Biochemist: The target is phosphohistidine phosphatase: MKKLLLIRHAKATQESGYTDFERPLTDKGVKGAEAMAQHLLEKGIIPQAFVTSPALRTHTTANIFTDTLKLNESTIIKDIYEAGESTLLRVISELPADQDFIALVGHNPAVAQVLYTLSSALKEVPPGTVALIEFDLDSWQEIYEDSGKLTYYDNPKL

The starting design is a 64-residue minibinder: QDPYKGNDYDFREMKPSRRTLERFLRFAEWLLEFGGDASEEIREVFRERREVLIELLEEDDLNQ

Backbone model:
Amino acid sequence: MKKLLLIRHAKATQESGYTDFERPLTDKGVKGAEAMAQHLLEKGIIPQAFVTSPALRTHTTANIFTDTLKLNESTIIKDIYEAGESTLLRVISELPADQDFIALVGHNPAVAQVLYTLSSALKEVPPGTVALIEFDLDSWQEIYEDSGKLTYYDNPKL
Amino acid sequence: QDPYKGNDYDFREMKPSRRTLERFLRFAEWLLEFGGDASEEIREVFRERREVLIELLEEDDLNQ
Repeated sequence: MKKLLLIRHAKATQESGYTDFERPLTDKGVKGAEAMAQHLLEKGIIPQAFVTSPALRTHTTANIFTDTLKLNESTIIKDIYEAGESTLLRVISELPADQDFIALVGHNPAVAQVLYTLSSALKEVPPGTVALIEFDLDSWQEIYEDSGKLTYYDNPKL
Repeated sequence: QDPYKGNDYDFREMKPSRRTLERFLRFAEWLLEFGGDASEEIREVFRERREVLIELLEEDDLNQ
């Protein structure tokens, strides 16, 4: 069995003066990510590892989660930044075979698209959303359309 | 950066099954109606995608 925790980065600033790559989280975004990480801890939903886009907003979101959950530092995967759905699906298919439960922090619309493609769930994916998809599969390379079930969903607006 | 990186599907070249066309269309329609914080650039991508998918489904209907 493989488990994928899809996360859209927390709320980031829209202020001028930042490149897109360097837009930091807002205070509301930080608090939202902290709450989502605490909810995972309370539910016992603990990934083995985090992978993230190199953008400041996704990497900072990942750090909040790994700090709260007492995990090793996240791994940066460059292709997640501004990935379309097909690129994000390829990244997921190439995840380490020896890790069965991985979290990925990425960007919309690709996160929302992948959630639907893999699980058939049509759900809002606001900043800070966490969505757990479980696959009855032995390898990441075997994932395909509708091969997973959405088993946990949360966002800071709830 | 290219907002279409890895998201530039060529549905005519892919020749996907009817089920796959219908699933892509359903997501595009959902995003246009309920994808609240999607930018206008992203919305335009999905409007164009919806158009192509409808055309392909109509062509498939004619070939039934």

How does it sit?

Structural biologist: All structures and outcomes here are computed, with no experimental confirmation. On helix 1, F27 lies against target A112, Q113 and Y116, and W30 against target L122, K123 and E124, while R19 and R23 pair with target E145. I42 and F46 on helix 2 cover target P109. In the loops, Y9 hydrogen-bonds to target E85, and D37 pairs with target R8.

Biochemist: What do Q to H at position 1, D to P at 2 and F to V at 46 do?

Structural biologist: They are expected to reduce affinity sharply. Loop residue P2 gains contact with target D20, Y81 and E82, but valine seems too short to reach target P109 and Q113 as F46 does.

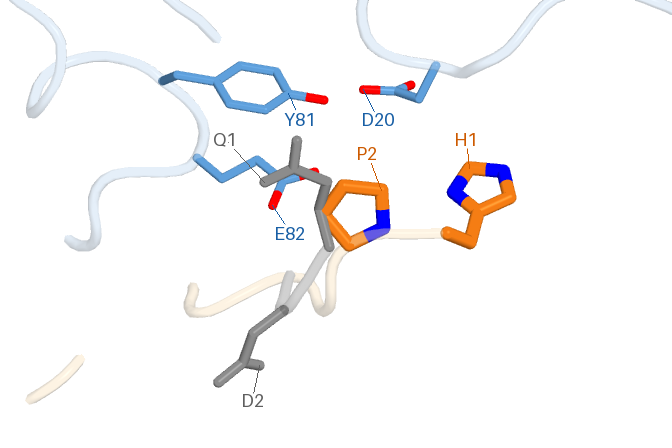
Q to H at position 1 and D to P at 2 on the new pose, near target D20, Y81 and E82 (old side chains gray, new orange, target blue). Each close-up shows one of several predicted models, with close polar atoms joined by dashes; some don't hold up in repeat predictions, and the text doesn't count them.

Biochemist: And D to K at position 2, Y to T at 9 and R to K at 19?

Structural biologist: The modelled interaction gets weaker. T9 hydrogen-bonds to target S86 instead of E85, and K19, though still positive, loses arginine's salt bridges to target E145 and D146.

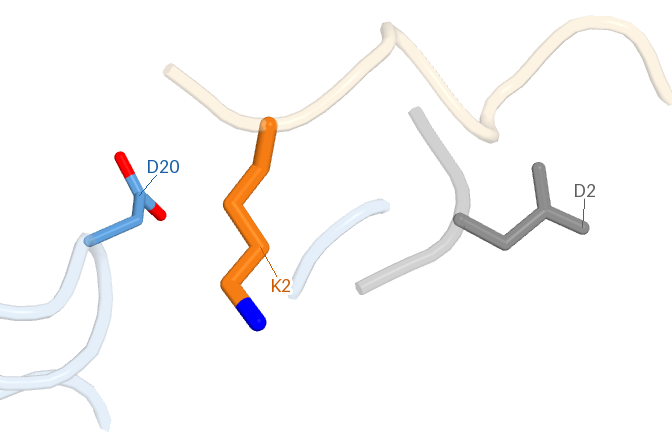
D to K at position 2 on the new pose, near target D20.

Biochemist: F to L at positions 24 and 34, with D to Y at 37?

Structural biologist: That is a far poorer predicted binder. Both helix 1 positions stay marginal, while Y37 trades the salt bridge with target R8 for packing against target E124, a plausible cost.

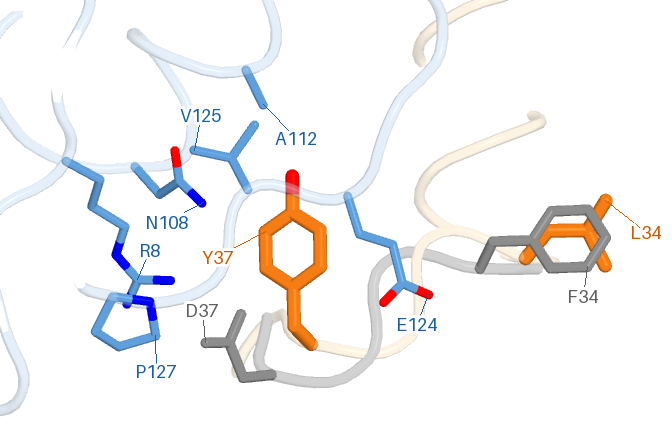
D to Y at position 37 and F to L at 34, with target R8 and E124.

Biochemist: D to Y at position 2, K to I at 5 and F to L at 27?

Structural biologist: Predicted affinity falls steeply, and the binder cannot be placed reliably. Both loop residues have little contact to lose, so I suspect the missing F27 ring.

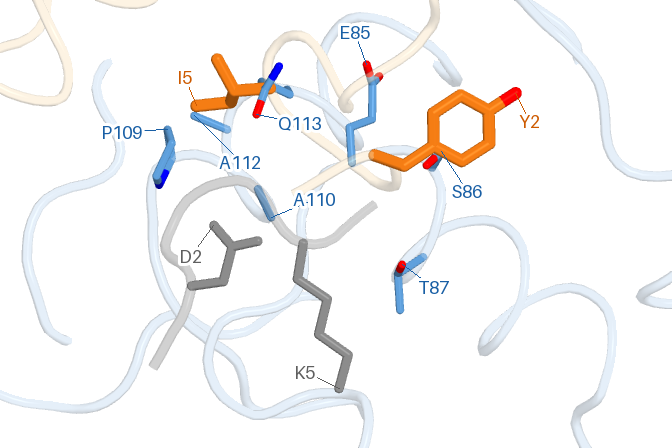
D to Y at position 2 and K to I at 5 on the earlier pose, with target E85, S86 and P109.

Biochemist: What about Q to Y at position 1, K to T at 5 and R to Y at 26?

Structural biologist: The modelled interaction gets much weaker. On helix 1, Y26 keeps contact with target L122 and adds Y116, while position 5 loses only glancing contacts. That leaves the drop unexplained.

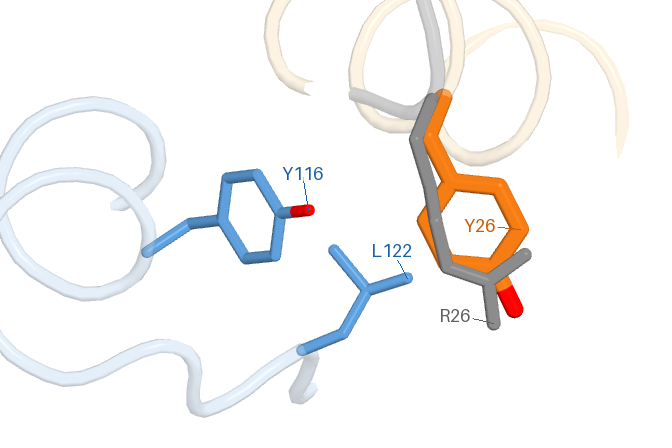
R to Y at position 26, with target Y116 and L122.

Biochemist: R to K at position 23, D to E at 37 and R to M at 49?

Structural biologist: Expected affinity drops greatly, with no dependable pose. In the working design, R23 hydrogen-bonds to target S120 and the backbone of target Y116 and T117. Lysine offers fewer donors, but the other mutations could be responsible.

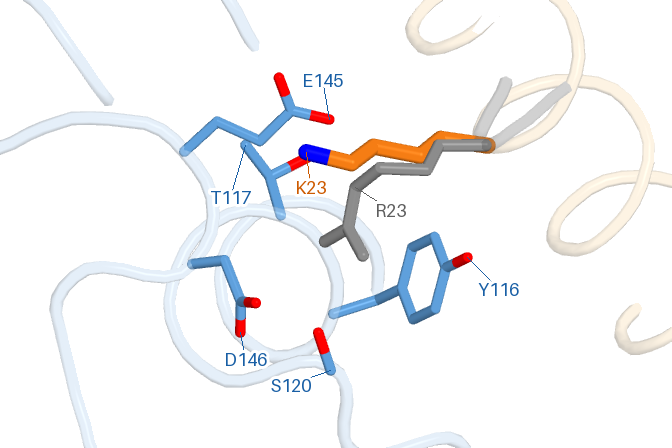
R to K at position 23 on the earlier pose, with target Y116, T117 and S120.

Biochemist: Q to D at position 1, R to K at 19 and F to L at 46?

Structural biologist: This trial gives a much poorer predicted binder of uncertain placement. R19's salt bridges and F46's aromatic packing may both suffer.

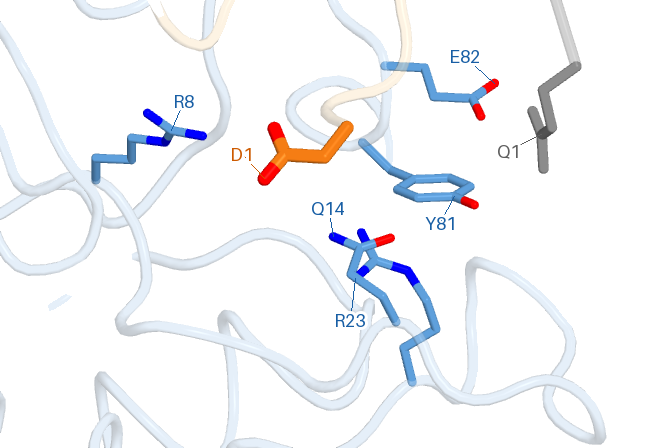
Q to D at position 1 on the earlier pose, near target Y81 and E82.

Biochemist: Q to Y at position 1, T to K at 20 and R to F at 23?

Structural biologist: Together they are expected to reduce affinity greatly. Y1 gains contact with target E82, and F23 still lies against target Y116. However, positions 19, 20 and 23 all lose their polar bonds to the target's acidic E145/D146 patch, which packing apparently cannot replace.

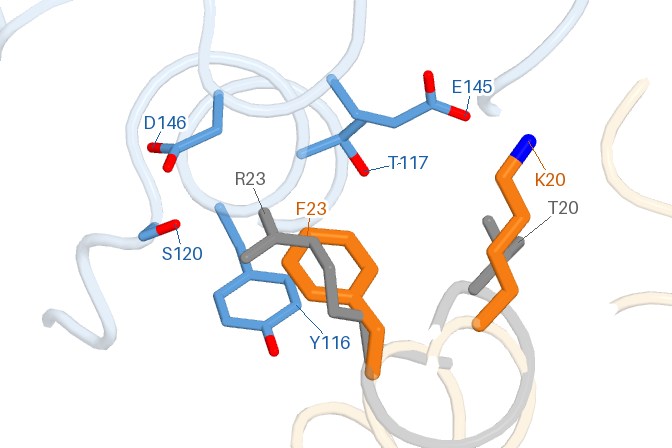
R to F at position 23 and T to K at 20, with target Y116, E145 and D146.

Biochemist: How about G to R at position 6, I to V at 42 and F to Y at 46?

Structural biologist: Modelled binding weakens. V42 and Y46 still cover target P109, and Y46 and R49 gain hydrogen bonds to target Q113, so the contacts offer no clear reason.

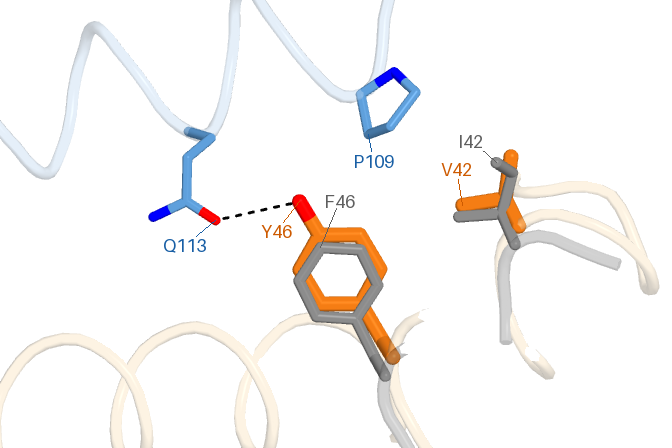
F to Y at position 46 and I to V at 42, with target P109 and Q113.

Biochemist: N to P at position 7, F to W at 27 and I to T at 42?

Structural biologist: Predicted binding is far weaker, and the pose is unresolved. Tryptophan may crowd F27's site, threonine puts a hydroxyl by nonpolar target P109, and proline restricts the loop.

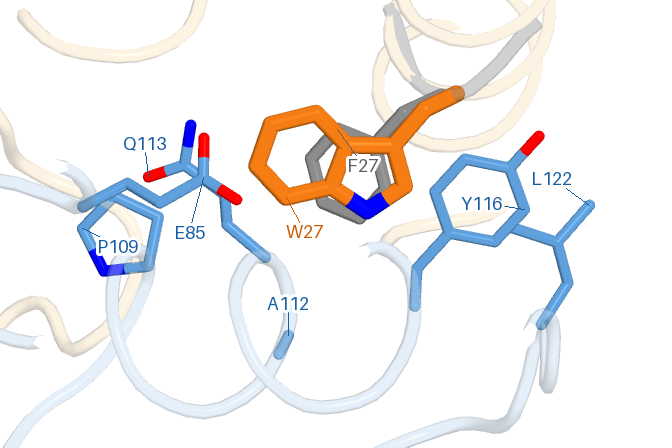
F to W at position 27 on the earlier pose, with target A112, Q113 and Y116.

Biochemist: K to M at position 5, R to M at 19 and F to M at 27?

Structural biologist: The result is a far poorer predicted binder, without a trustworthy pose. Methionine supplies neither R19's charge nor F27's flat ring, and either might matter.

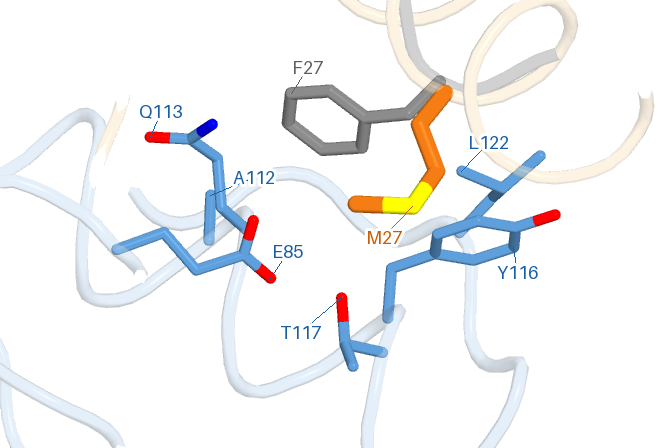
F to M at position 27 on the earlier pose, with target A112, Q113 and Y116.

Biochemist: N to G at position 7, R to D at 19 and D to A at 37?

Structural biologist: Computed affinity falls sharply, and placement is uncertain. D19 would probably face like charges at target E145 and D146, and alanine cannot pair with target R8.

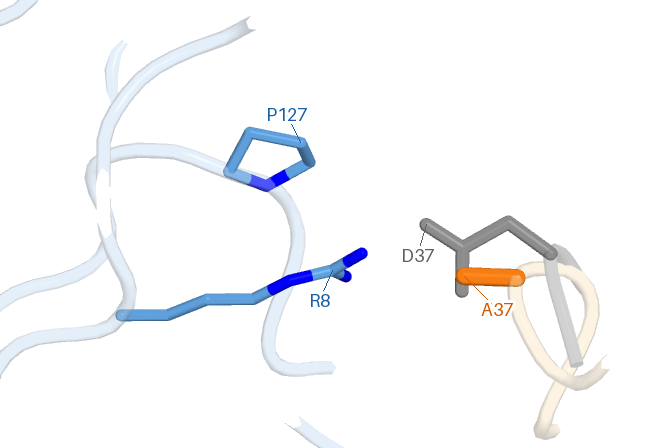
D to A at position 37 on the earlier pose, with target R8 and P127.

Biochemist: F to L at position 11, F to K at 24 and R to K at 26?

Structural biologist: These are expected to enhance affinity, and all enter the working design. F24 only grazes target E85, whereas K24 forms a salt bridge with it, a likely but unisolated cause. K26 still rests on target L122, and L11 makes no lasting contact. T20 and R23 gain packing on the acidic patch, though R19 loses its bridge to target E145.

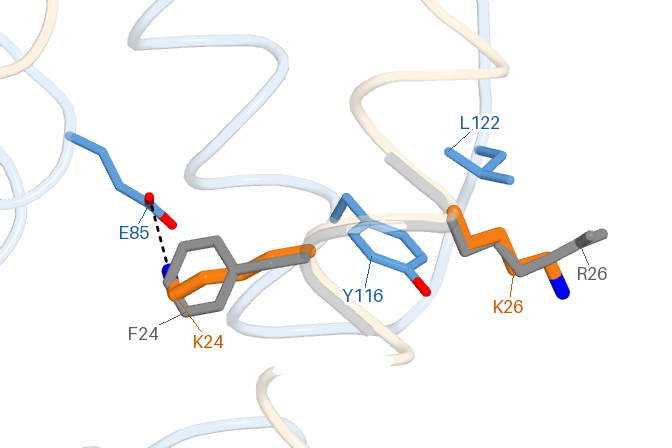
F to K at position 24 and R to K at 26, with target E85, Y116 and L122.

Biochemist: Y to W at position 4, D to T at 8 and R to S at 23?

Structural biologist: Against the new working design, the modelled interaction gets much weaker, with no reliable pose. Beforehand, loop residue Y4 lies against target G84 and P109, and D8 hydrogen-bonds to the backbone of target G84, S86 and T87. Both may be disturbed, and serine is probably too short for R23's network.

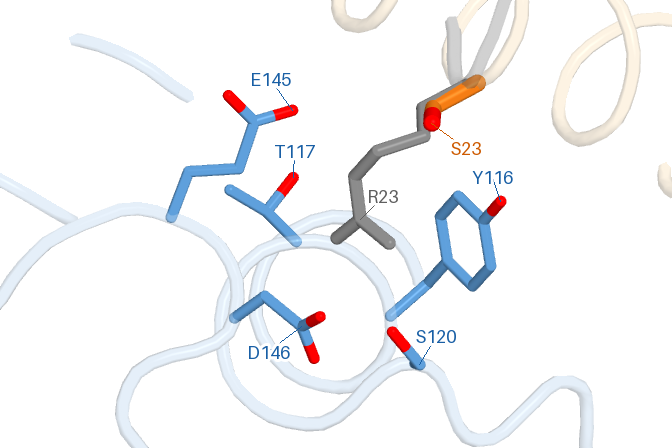
R to S at position 23 on the earlier pose, with target Y116, S120 and E145.

Biochemist: D to L at position 8, R to Y at 23 and I to M at 42?

Structural biologist: Expected affinity is greatly reduced, leaving the pose in doubt. Leucine's side chain cannot accept D8's hydrogen bonds, and tyrosine lacks the charge to pair with target E145.

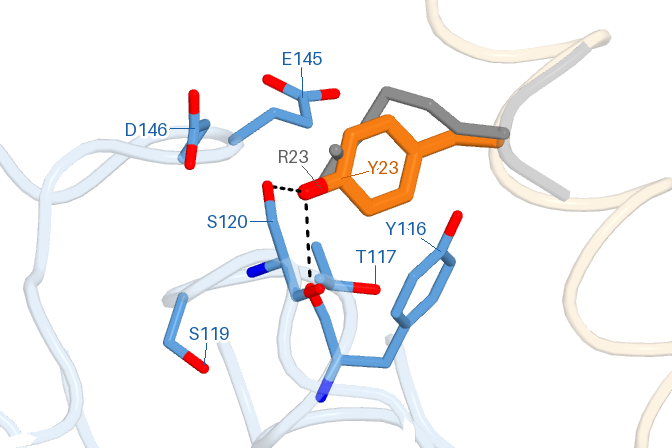
R to Y at position 23, with target Y116, S120 and E145.

Biochemist: D to E at position 8, Y to E at 9 and R to K at 23?

Structural biologist: Predicted affinity is about the same, so the working design stays. E8 still hydrogen-bonds to target S86 and T87, while K23 bonds to target Y116 and S120 and pairs with D146. Keeping those charges seems tolerable, even with E9 near the like-charged target E85.

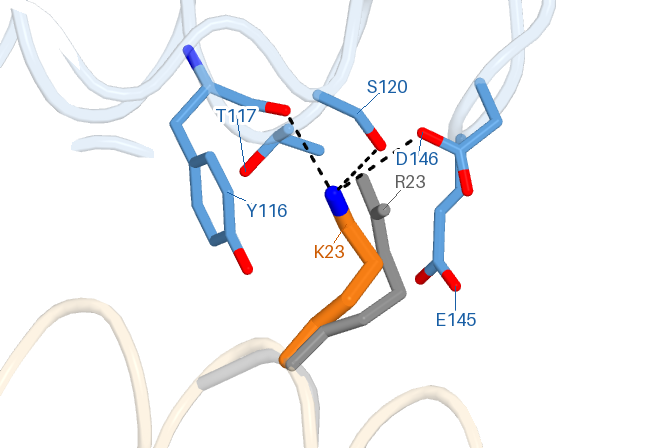
R to K at position 23, with target Y116, S120 and D146.

Biochemist: T to S at position 20, F to N at 34 and R to S at 49?

Structural biologist: The modelled interaction is essentially unchanged, and this variant is not kept. Serine's hydroxyl preserves the hydrogen bond to target E145, and the other positions have little contact to lose.

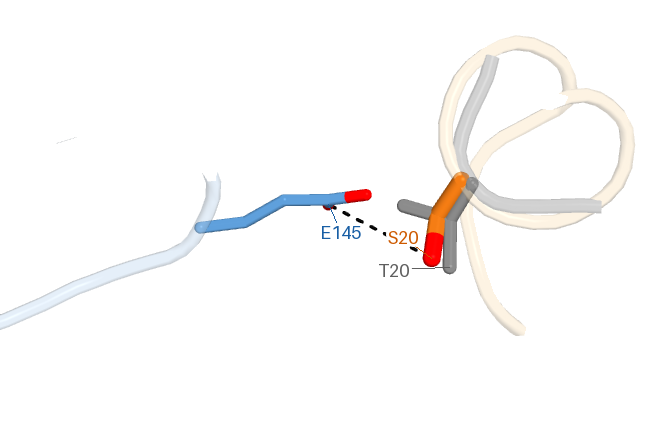
T to S at position 20, with target E145.

Biochemist: F to N at position 34, V to E at 52 and E to A at 58?

Structural biologist: This is a better predicted binder and becomes the working design. N34 only brushes target E124, as F34 does, and the helix 2 mutations make no lasting contact. R19 regains its bridge to target E145, so the benefit may be indirect.

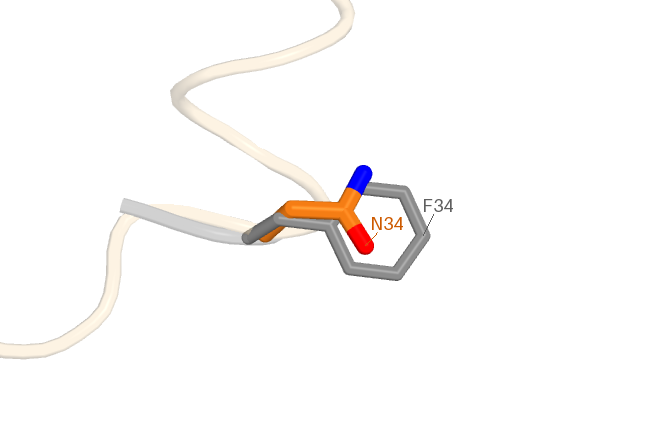
F to N at position 34, with no target residue near enough to draw.

Biochemist: D to Q at position 8, K to Y at 24 and F to M at 27?

Structural biologist: They are expected to reduce affinity sharply, and no reliable pose emerges, so the working design stays. Neutral glutamine may hold the backbone of target G84, S86 and T87 less well than D8, tyrosine cannot form K24's salt bridge with target E85, and methionine lacks the ring F27 sets against target A112, Q113 and Y116. Any of these could contribute.

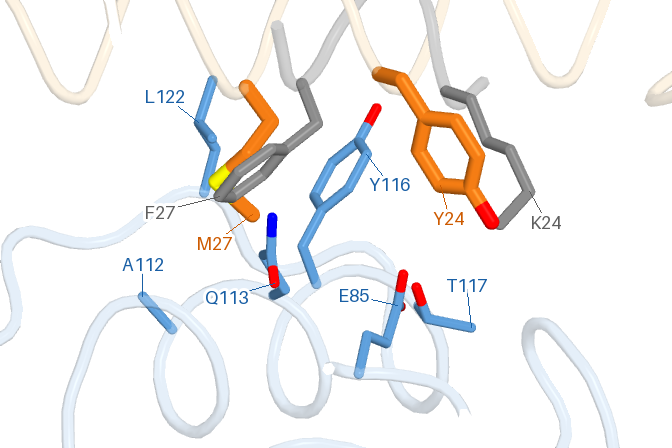
F to M at position 27 and K to Y at 24, with target E85, A112, Q113 and Y116.

Biochemist: Which design is best overall?

Structural biologist: The working design, a far better predicted binder than the start, carrying L11, K24, K26, N34, E52 and A58: QDPYKGNDYDLREMKPSRRTLERKLKFAEWLLENGGDASEEIREVFRERREELIELLAEDDLNQ

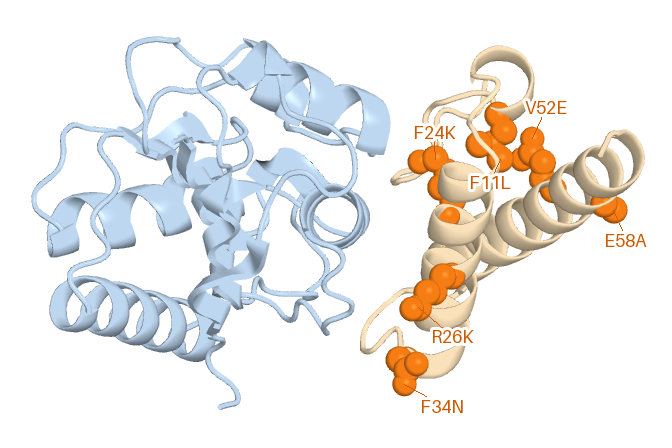
The final complex, with the target pale blue, the binder pale orange and mutated side chains as orange spheres.

Biochemist: What does this target want from a binder?

Structural biologist: Since the mutations come in groups, individual preferences are inferences. The predictions favor complementary charges: arginine at binder position 19 and a long positive side chain at 23 for target E145 and D146, lysine at 24 for target E85, and aspartate at 37 for target R8. They also favor a carboxylate at 8 for target S86 and T87, and a small hydroxyl-bearing residue at 20.

For packing, they favor keeping F27 against target A112, Q113 and Y116, and I42 and F46 over target P109; W30 also packs but is never varied. They argue against removing or reversing those charges, resizing F27 and F46, or assuming that extra contacts mean stronger predicted binding.